Mutating a minibinder against YceD

The target is the large ribosomal RNA subunit accumulation protein YceD from Saccharospirillaceae: MSNFELPDRVNPYQLADKLTLLEGVISAKRLKRLDETTAGIDESAQVSLRFDRDESGRRLIFGHVTAIVNLQCQRCLQVYGSKLDGDFTLTLVYNDEMAKALPAHLDALLLLPDALLDVADIVEEELLLSLPMHAMHPDSECRIETQFGTDESKGSPEKAPNPFDVLKVLK

The starting design is a 70-residue minibinder: DPALYALIYAYRYYQRQFRQLRAAAQDNPGARRRYRELRRLLRMLLRAMRYFRYRERDEENRRRRRRARQ

Predicted complex (target, then binder):
Amino acid sequence: MSNFELPDRVNPYQLADKLTLLEGVISAKRLKRLDETTAGIDESAQVSLRFDRDESGRRLIFGHVTAIVNLQCQRCLQVYGSKLDGDFTLTLVYNDEMAKALPAHLDALLLLPDALLDVADIVEEELLLSLPMHAMHPDSECRIETQFGTDESKGSPEKAPNPFDVLKVLK
Amino acid sequence: DPALYALIYAYRYYQRQFRQLRAAAQDNPGARRRYRELRRLLRMLLRAMRYFRYRERDEENRRRRRRARQ
Repeated sequence: MSNFELPDRVNPYQLADKLTLLEGVISAKRLKRLDETTAGIDESAQVSLRFDRDESGRRLIFGHVTAIVNLQCQRCLQVYGSKLDGDFTLTLVYNDEMAKALPAHLDALLLLPDALLDVADIVEEELLLSLPMHAMHPDSECRIETQFGTDESKGSPEKAPNPFDVLKVLK
Repeated sequence: DPALYALIYAYRYYQRQFRQLRAAAQDNPGARRRYRELRRLLRMLLRAMRYFRYRERDEENRRRRRRARQ
């Protein structure tokens, strides 16, 4: 069910006890903070959440999320689609003592056993953390943008054709 | 809300450090440890900010429903 819209809220303790795999999408409308922090999101995020237990009996959420977000390129200032790809592991704990006992490499999710987890919240958090410091096109697409809107062909021999410059003639 | 403002300020402050460390964390164990610490901190700040935004939205919705009944 990779195109299945994931539920809004789940009980992650119950899912971990059942060794549940949730695969599907989270629609862009559920990722409002990510939409506001970028140049927008047009498509659903792809999400895989595996609820499991380890040898010690800890309850874990293994997440993998991908999304395409619109970012403004810092070099050429055009908006482009950037693929975010994040992996995370969260360990369910219901008090501070359990959180303090976790190994340093494990992240805690503090949640009472009967509480519900908003699925989009943990997905959006990972995507927000995956945002790049400097948003830039791949170099092959961005070379046009150093000449974007300013025709600086000073007779210099290096006037490389740029597909985006061709498309902009129509504007 | 002063608490929400303080959270946003802290998030932006540590987000800059987190992003600056990302490249070094790939090949430096000390930078990787600090990067993971900042990652945990930023996640906590994101959750805290969501809590305060939810409270503000909930209060605003209650006020709108009350006005709509008048």

All structures and binding outcomes here are computed predictions, and none comes from an experiment.

The target site combines acidic residues (D107, D121, E125, E126), a hydrophobic stretch (L128, L129, L131, P132, M133) and the positively charged R33. Binder helix 1 meets the hydrophobic stretch, while helix 2 runs along the acidic residues toward target R33. Below, residues belong to the binder unless marked as the target's. Each trial mutates the baseline, the best design so far.

1. Problem: How does R43W compare with the baseline in predicted affinity? Solution: It falls far short. R43, in helix 2, rests against target L90 and forms salt bridges with target D107 and E126. Tryptophan is bulky and uncharged, so it probably suits this acidic spot poorly. The variant cannot be placed reliably on the target and is dropped.

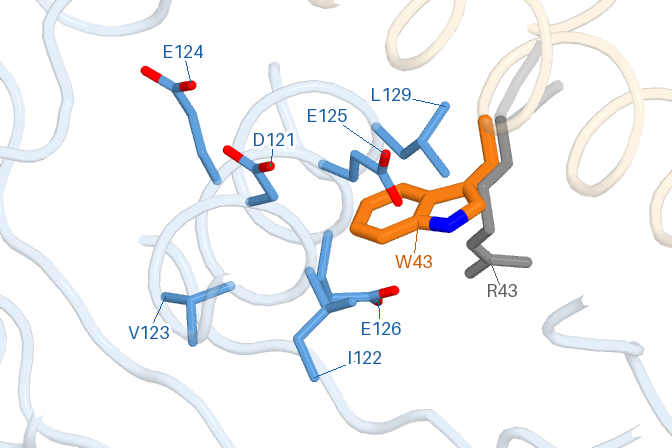
R43W near target E125 and E126, overlaid on the earlier pose, with the old side chain gray, the new one orange and target residues blue. The close-ups each come from a single predicted structure, whose polar contacts are dashed; a bond that most other predictions lack is treated as absent in the text.

2. Problem: Are R22Y and R50Y together an upgrade for predicted binding? Solution: No, they are a large downgrade, and both are discarded. In helix 1, R22 hydrogen-bonds to the backbone of target L129 and L131; in helix 2, R50 pairs with target D121. Tyrosines may disrupt either attachment, but the variant's placement is too uncertain to tell, and this trial cannot divide the blame.

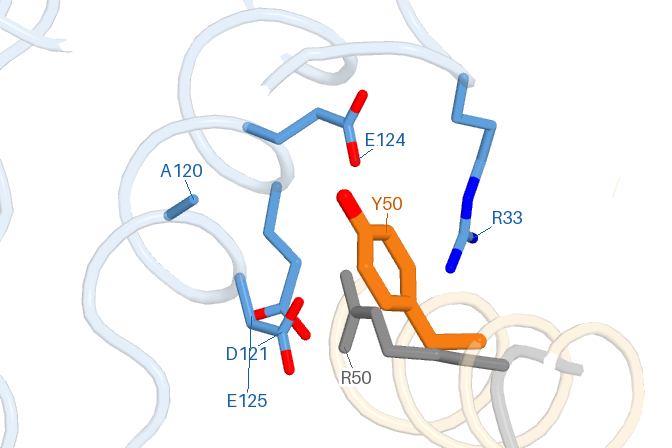
R50Y near target R33, D121 and E125, overlaid on the earlier pose.

3. Problem: Does F18Y make the modelled binder stickier? Solution: Yes, it is predicted to be stickier, and it becomes the baseline. Both rings lie against target L129 from helix 1, while elsewhere R50 stops packing against target R33. Tyrosine preserves the aromatic surface and adds a hydroxyl, but no new hydrogen bond appears here, so the contacts leave the gain unexplained.

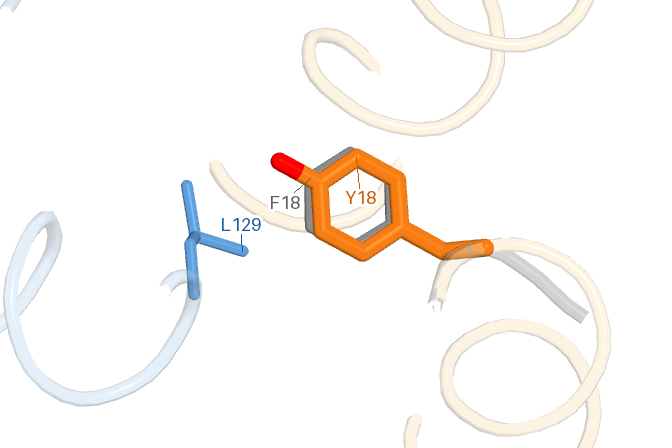
F18Y beside target L129, with the old binder overlaid on the new pose.

4. Problem: Evaluate Q20E with R53E: better binder, worse binder, or equivalent? Solution: Better, by prediction, and both are carried forward. Position 20 in helix 1 touches target M133 before and after. In helix 2, R53 holds a positive charge near target R33, whereas E53 forms a salt bridge with it. Turning repulsion into attraction plausibly outweighs R19's lost contacts with target L131, although neither mutation is tested alone.

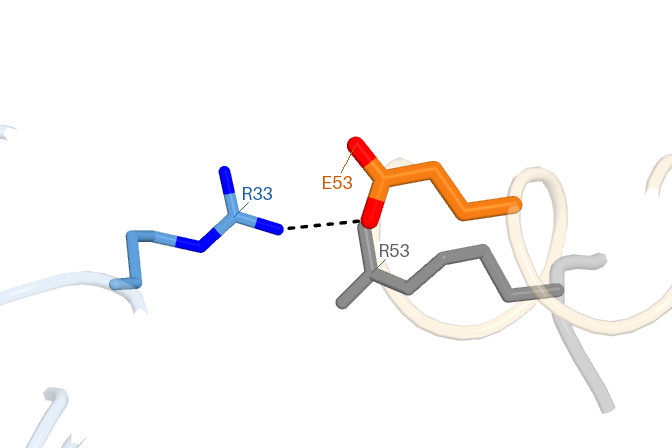
R53E beside target R33.

5. Problem: True or false: A6M, R19N, R39K and R40K together would favor binding. Solution: False; predicted binding is about the same, and the baseline stays. In helix 2, K39 retains the salt bridge to target E126, while K40 trades a bridge to target D107 for packing and adds a hydrogen bond to the backbone of target L106. N19 only grazes target L131 and M133, and M6 finds no lasting partner. The binder shifts, losing contacts with target P161 and V166 but gaining others at target L129 and M133, which may balance out.

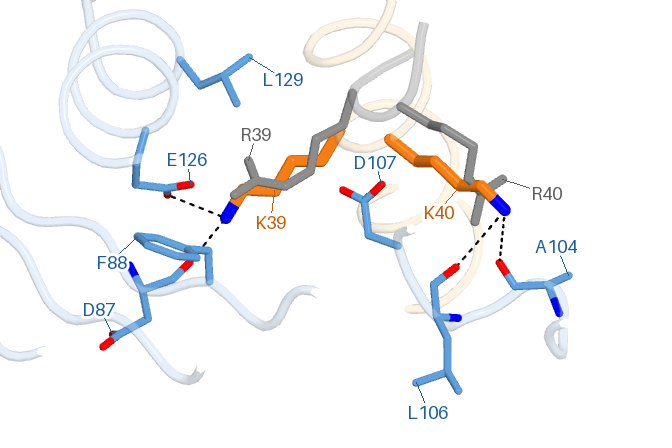
R39K and R40K among target D87, A104, L106, D107 and E126.

6. Problem: Is the variant with Q15F, R19N, R40K and M49Q a stronger binder? Solution: Yes, it is computed to be stronger, and all four enter the baseline. Q15 has no stable partner, but F15 reaches from helix 1 onto target L129, L131 and M133, a natural setting for a nonpolar ring. In helix 2, Q49 turns a glancing contact with target R33 into a hydrogen bond. N19 keeps target M133 but loses target P132, and K40 again touches target D107 without a salt bridge. Y18 also gains a hydrogen bond to the backbone of target L129. Since R19N and R40K appear in the neutral trial 5, F15 and Q49 are the likelier contributors, though neither is isolated.

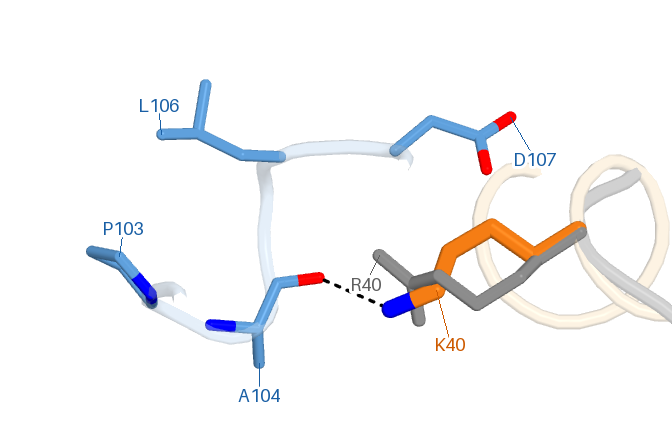
R40K near target A104, L106 and D107.

7. Problem: Where does L21A stand against the baseline in predicted affinity? Solution: It matches closely and is not kept. Neither side chain at this helix 1 position engages the target steadily. The binder shifts, separating F15 from target L129 and R39 from target D87, apparently at little cost.

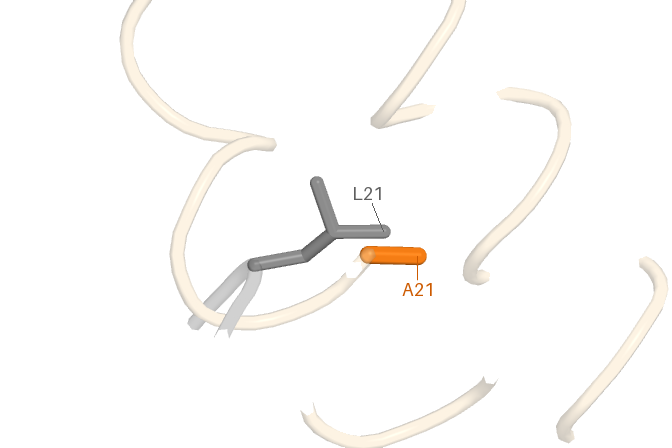
L21A, with no target residue close enough to draw.

8. Problem: Is A3L an upgrade for binding? Solution: No, the prediction is a sideways move, so A3 stays. This alanine, early in helix 1, touches target V169. Leucine offers more hydrophobic surface yet makes no lasting contact, suggesting that this one contributes little.

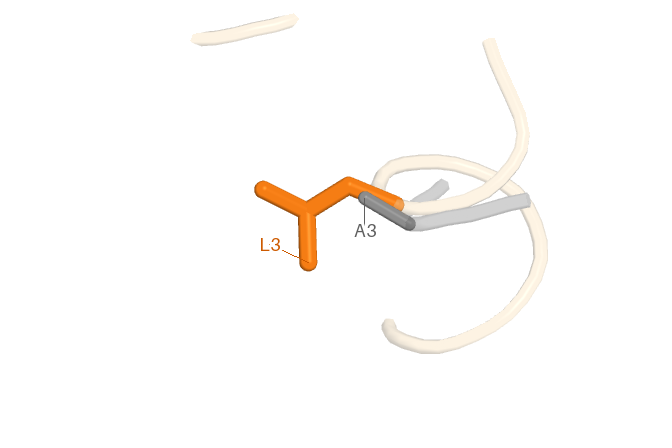
A3L, with the old binder overlaid on the new pose and no target residue near enough to draw.

9. Problem: Do A6G and L46K make the binder stickier? Solution: No, it is predicted to be far less sticky, and both are rejected. L46, in helix 2, nestles against target E125 and L128 while its backbone hydrogen-bonds to target R33. K46 merely brushes target L129, G6 loses target V166, and the binder sits differently. Burying a charge in place of leucine is costly, and glycine can destabilize a helix, so either mutation could contribute.

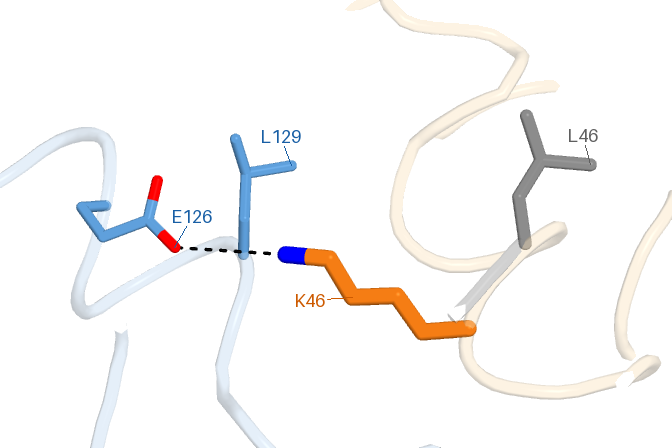
L46K near target E126 and L129, with the old binder overlaid on the new pose.

10. Problem: Is the G30E variant better, worse, or equivalent? Solution: Equivalent in predicted binding, so G30 remains. Neither residue at this helix 2 position has a steady target partner, which probably leaves the added charge little to influence.

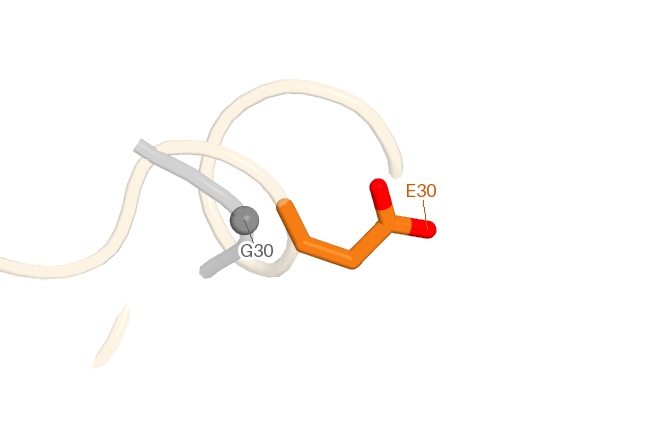
G30E, with no target residue within drawing range.

11. Problem: True or false: R50Y alone would favor binding. Solution: False; computed binding hardly changes, and R50 stays. Tyrosine gives up salt bridges to target D121 and E125 and leans against target R33, perhaps in compensation. This casts suspicion on R22Y, or the combination, in trial 2, although the baseline has changed since then.

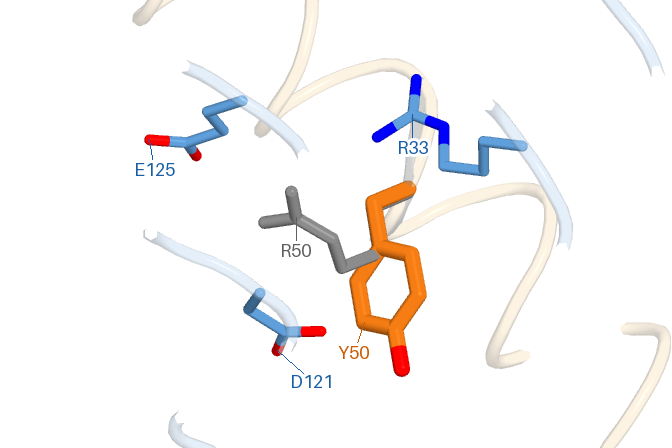
R50Y among target R33, D121 and E125.

12. Problem: Is the R39K variant a stronger binder? Solution: No, it is expected to bind about as well and is not adopted. Lysine preserves the hydrogen bond to the backbone of target D87 and the salt bridge to target E126, so either positive side chain seems adequate. Extra packing against target L129 and, through Y13, target E158 brings no clear benefit.

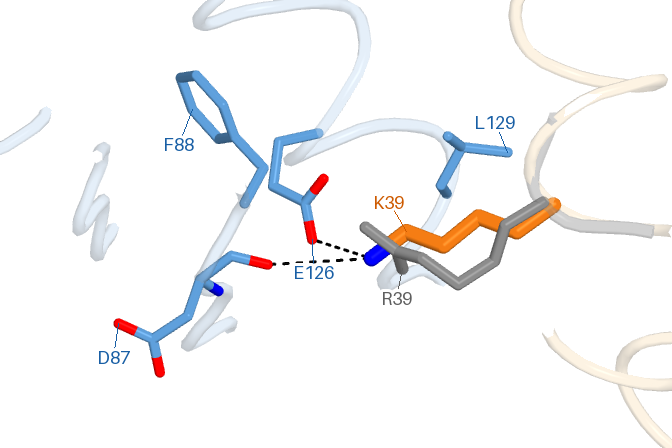
R39K near target D87, E126 and L129.

13. Problem: How does R50K compare with the baseline in affinity? Solution: The two are predicted to be closely matched, and the baseline holds. Lysine keeps the salt bridge to target D121, loses that to target E125 and sits near the like charge of target R33. Together with trial 11, this suggests that position 50 is tolerant despite its salt bridges.

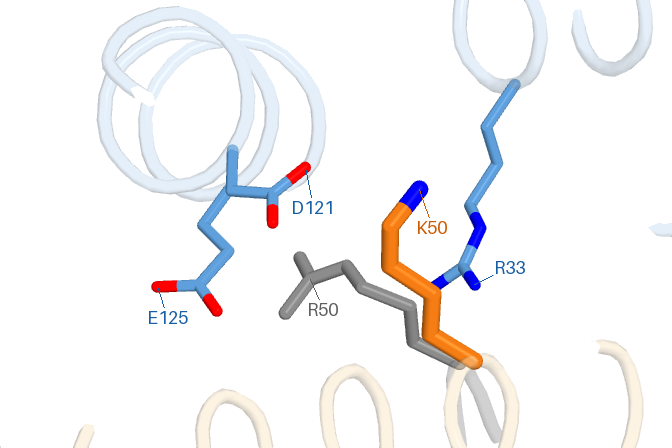
R50K among target R33, D121 and E125.

14. Problem: Are Y9M, Y18W, R39K and Y51F an upgrade? Solution: No, they are a sideways move in predicted binding, and none is kept. M9 lets go of target E158 and P161, and F51 of target L170. W18 still covers target L129 but lacks tyrosine's hydrogen bond, while K39 retains its polar partners. The binder shifts and Y11 reaches target L129, so the lost contacts may be either minor or offset.

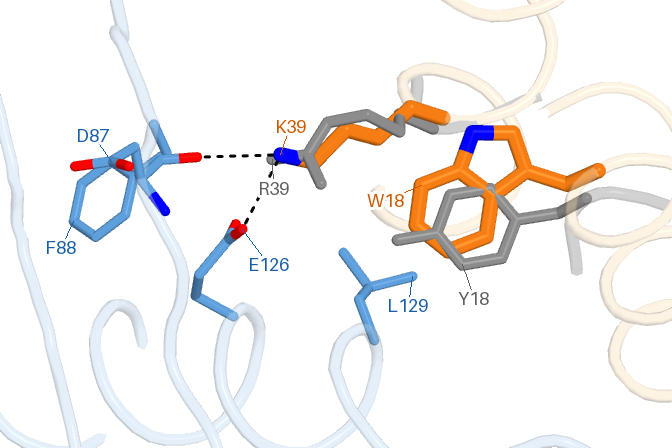
R39K and Y18W near target D87, E126 and L129.

15. Problem: Do A6L and F15L make the binder stickier? Solution: No, it is modelled as less sticky, and both are dropped. Where F15 spans target L129, L131 and M133, L15 only skims the first. L6 loses target V166, and as the binder shifts, Y18 loses its hydrogen bond. Leucine probably cannot replace the ring's broad surface, though A6L may share the blame.

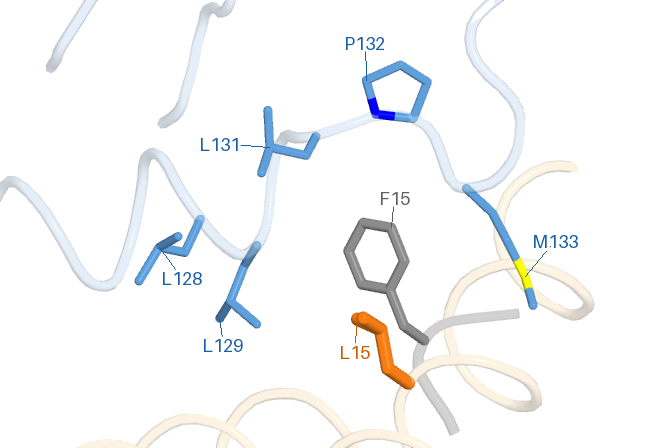
F15L beside target L129, L131 and M133.

16. Problem: Evaluate F15V, R16F, R43Y and F52Y together: better, worse, or equivalent? Solution: Far worse in predicted binding, so the baseline stands. V15 no longer reaches the hydrophobic stretch. Y43 hydrogen-bonds to target E126 but cannot reproduce arginine's salt bridges to target D107, E125 and E126. F16 keeps target M133 and adds target S156, and Y52 gains target V169. The losses at 15 and 43 are the likely causes, consistent with trials 1 and 15.

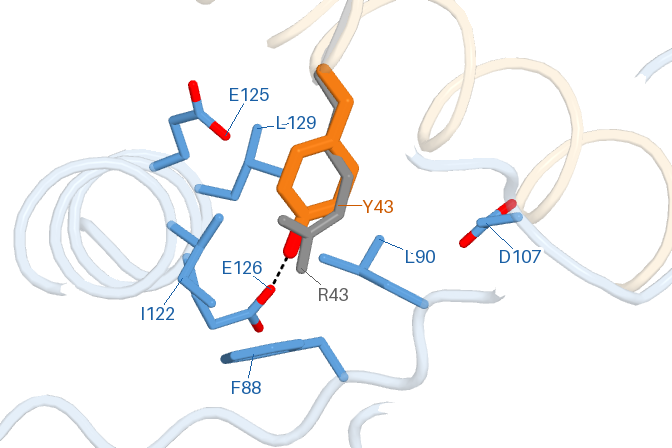
R43Y among target L90, D107, E125 and E126.

17. Problem: True or false: R22Q would favor binding. Solution: False; predicted binding is essentially unaffected, and R22 stays. The shorter glutamine loses the hydrogen bond to the backbone of target L129, so that bond seems dispensable here. Any harm from R22Y in trial 2 might instead reflect tyrosine's bulk or the earlier baseline.

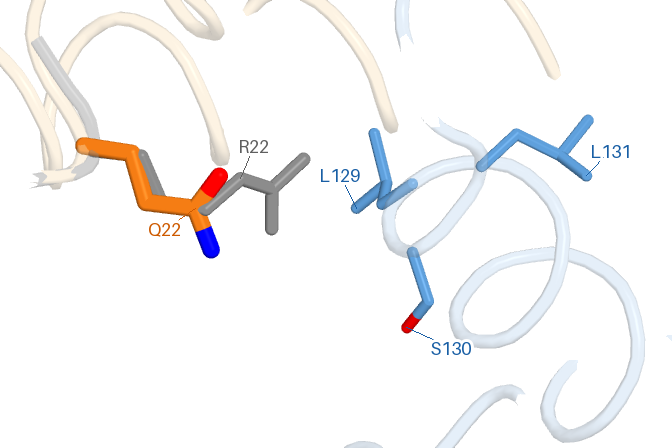
R22Q near target L129, S130 and L131.

The best design comes from trial 6, carries Q15F, F18Y, R19N, Q20E, R40K, M49Q and R53E, and is predicted to bind far better than the start, with a confidently modelled interface: DPALYALIYAYRYYFRQYNELRAAAQDNPGARRRYRELRKLLRMLLRAQRYFEYRERDEENRRRRRRARQ

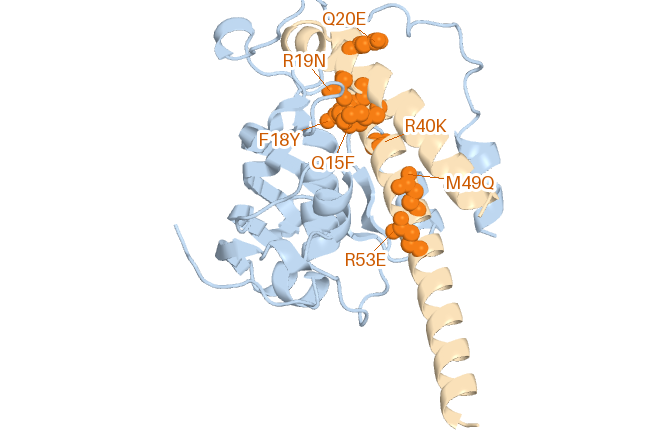
The final complex, with the target pale blue, the binder pale orange and side chains that differ from the start as orange spheres.

What does this target want from a binder? On helix 2, the predictions favor arginine at 43 facing target D107, E125 and E126, and leucine at 46 against target L128. Near target R33 they favor a hydrogen-bonding glutamine at 49 and a negative glutamate at 53. On helix 1, they favor phenylalanine at 15 across target L129, L131 and M133, and tyrosine at 18 against target L129. The evidence for 15, 46, 49 and 53 comes from combined mutations and is less certain.

Position 39 accepts arginine or lysine, position 50 also accepts tyrosine, and the mutations tried at 3, 21 and 30 make little difference. The predictions argue against aromatic residues at 43 and, more tentatively, against a charge at 46, a smaller side chain at 15, or a positive residue at 53.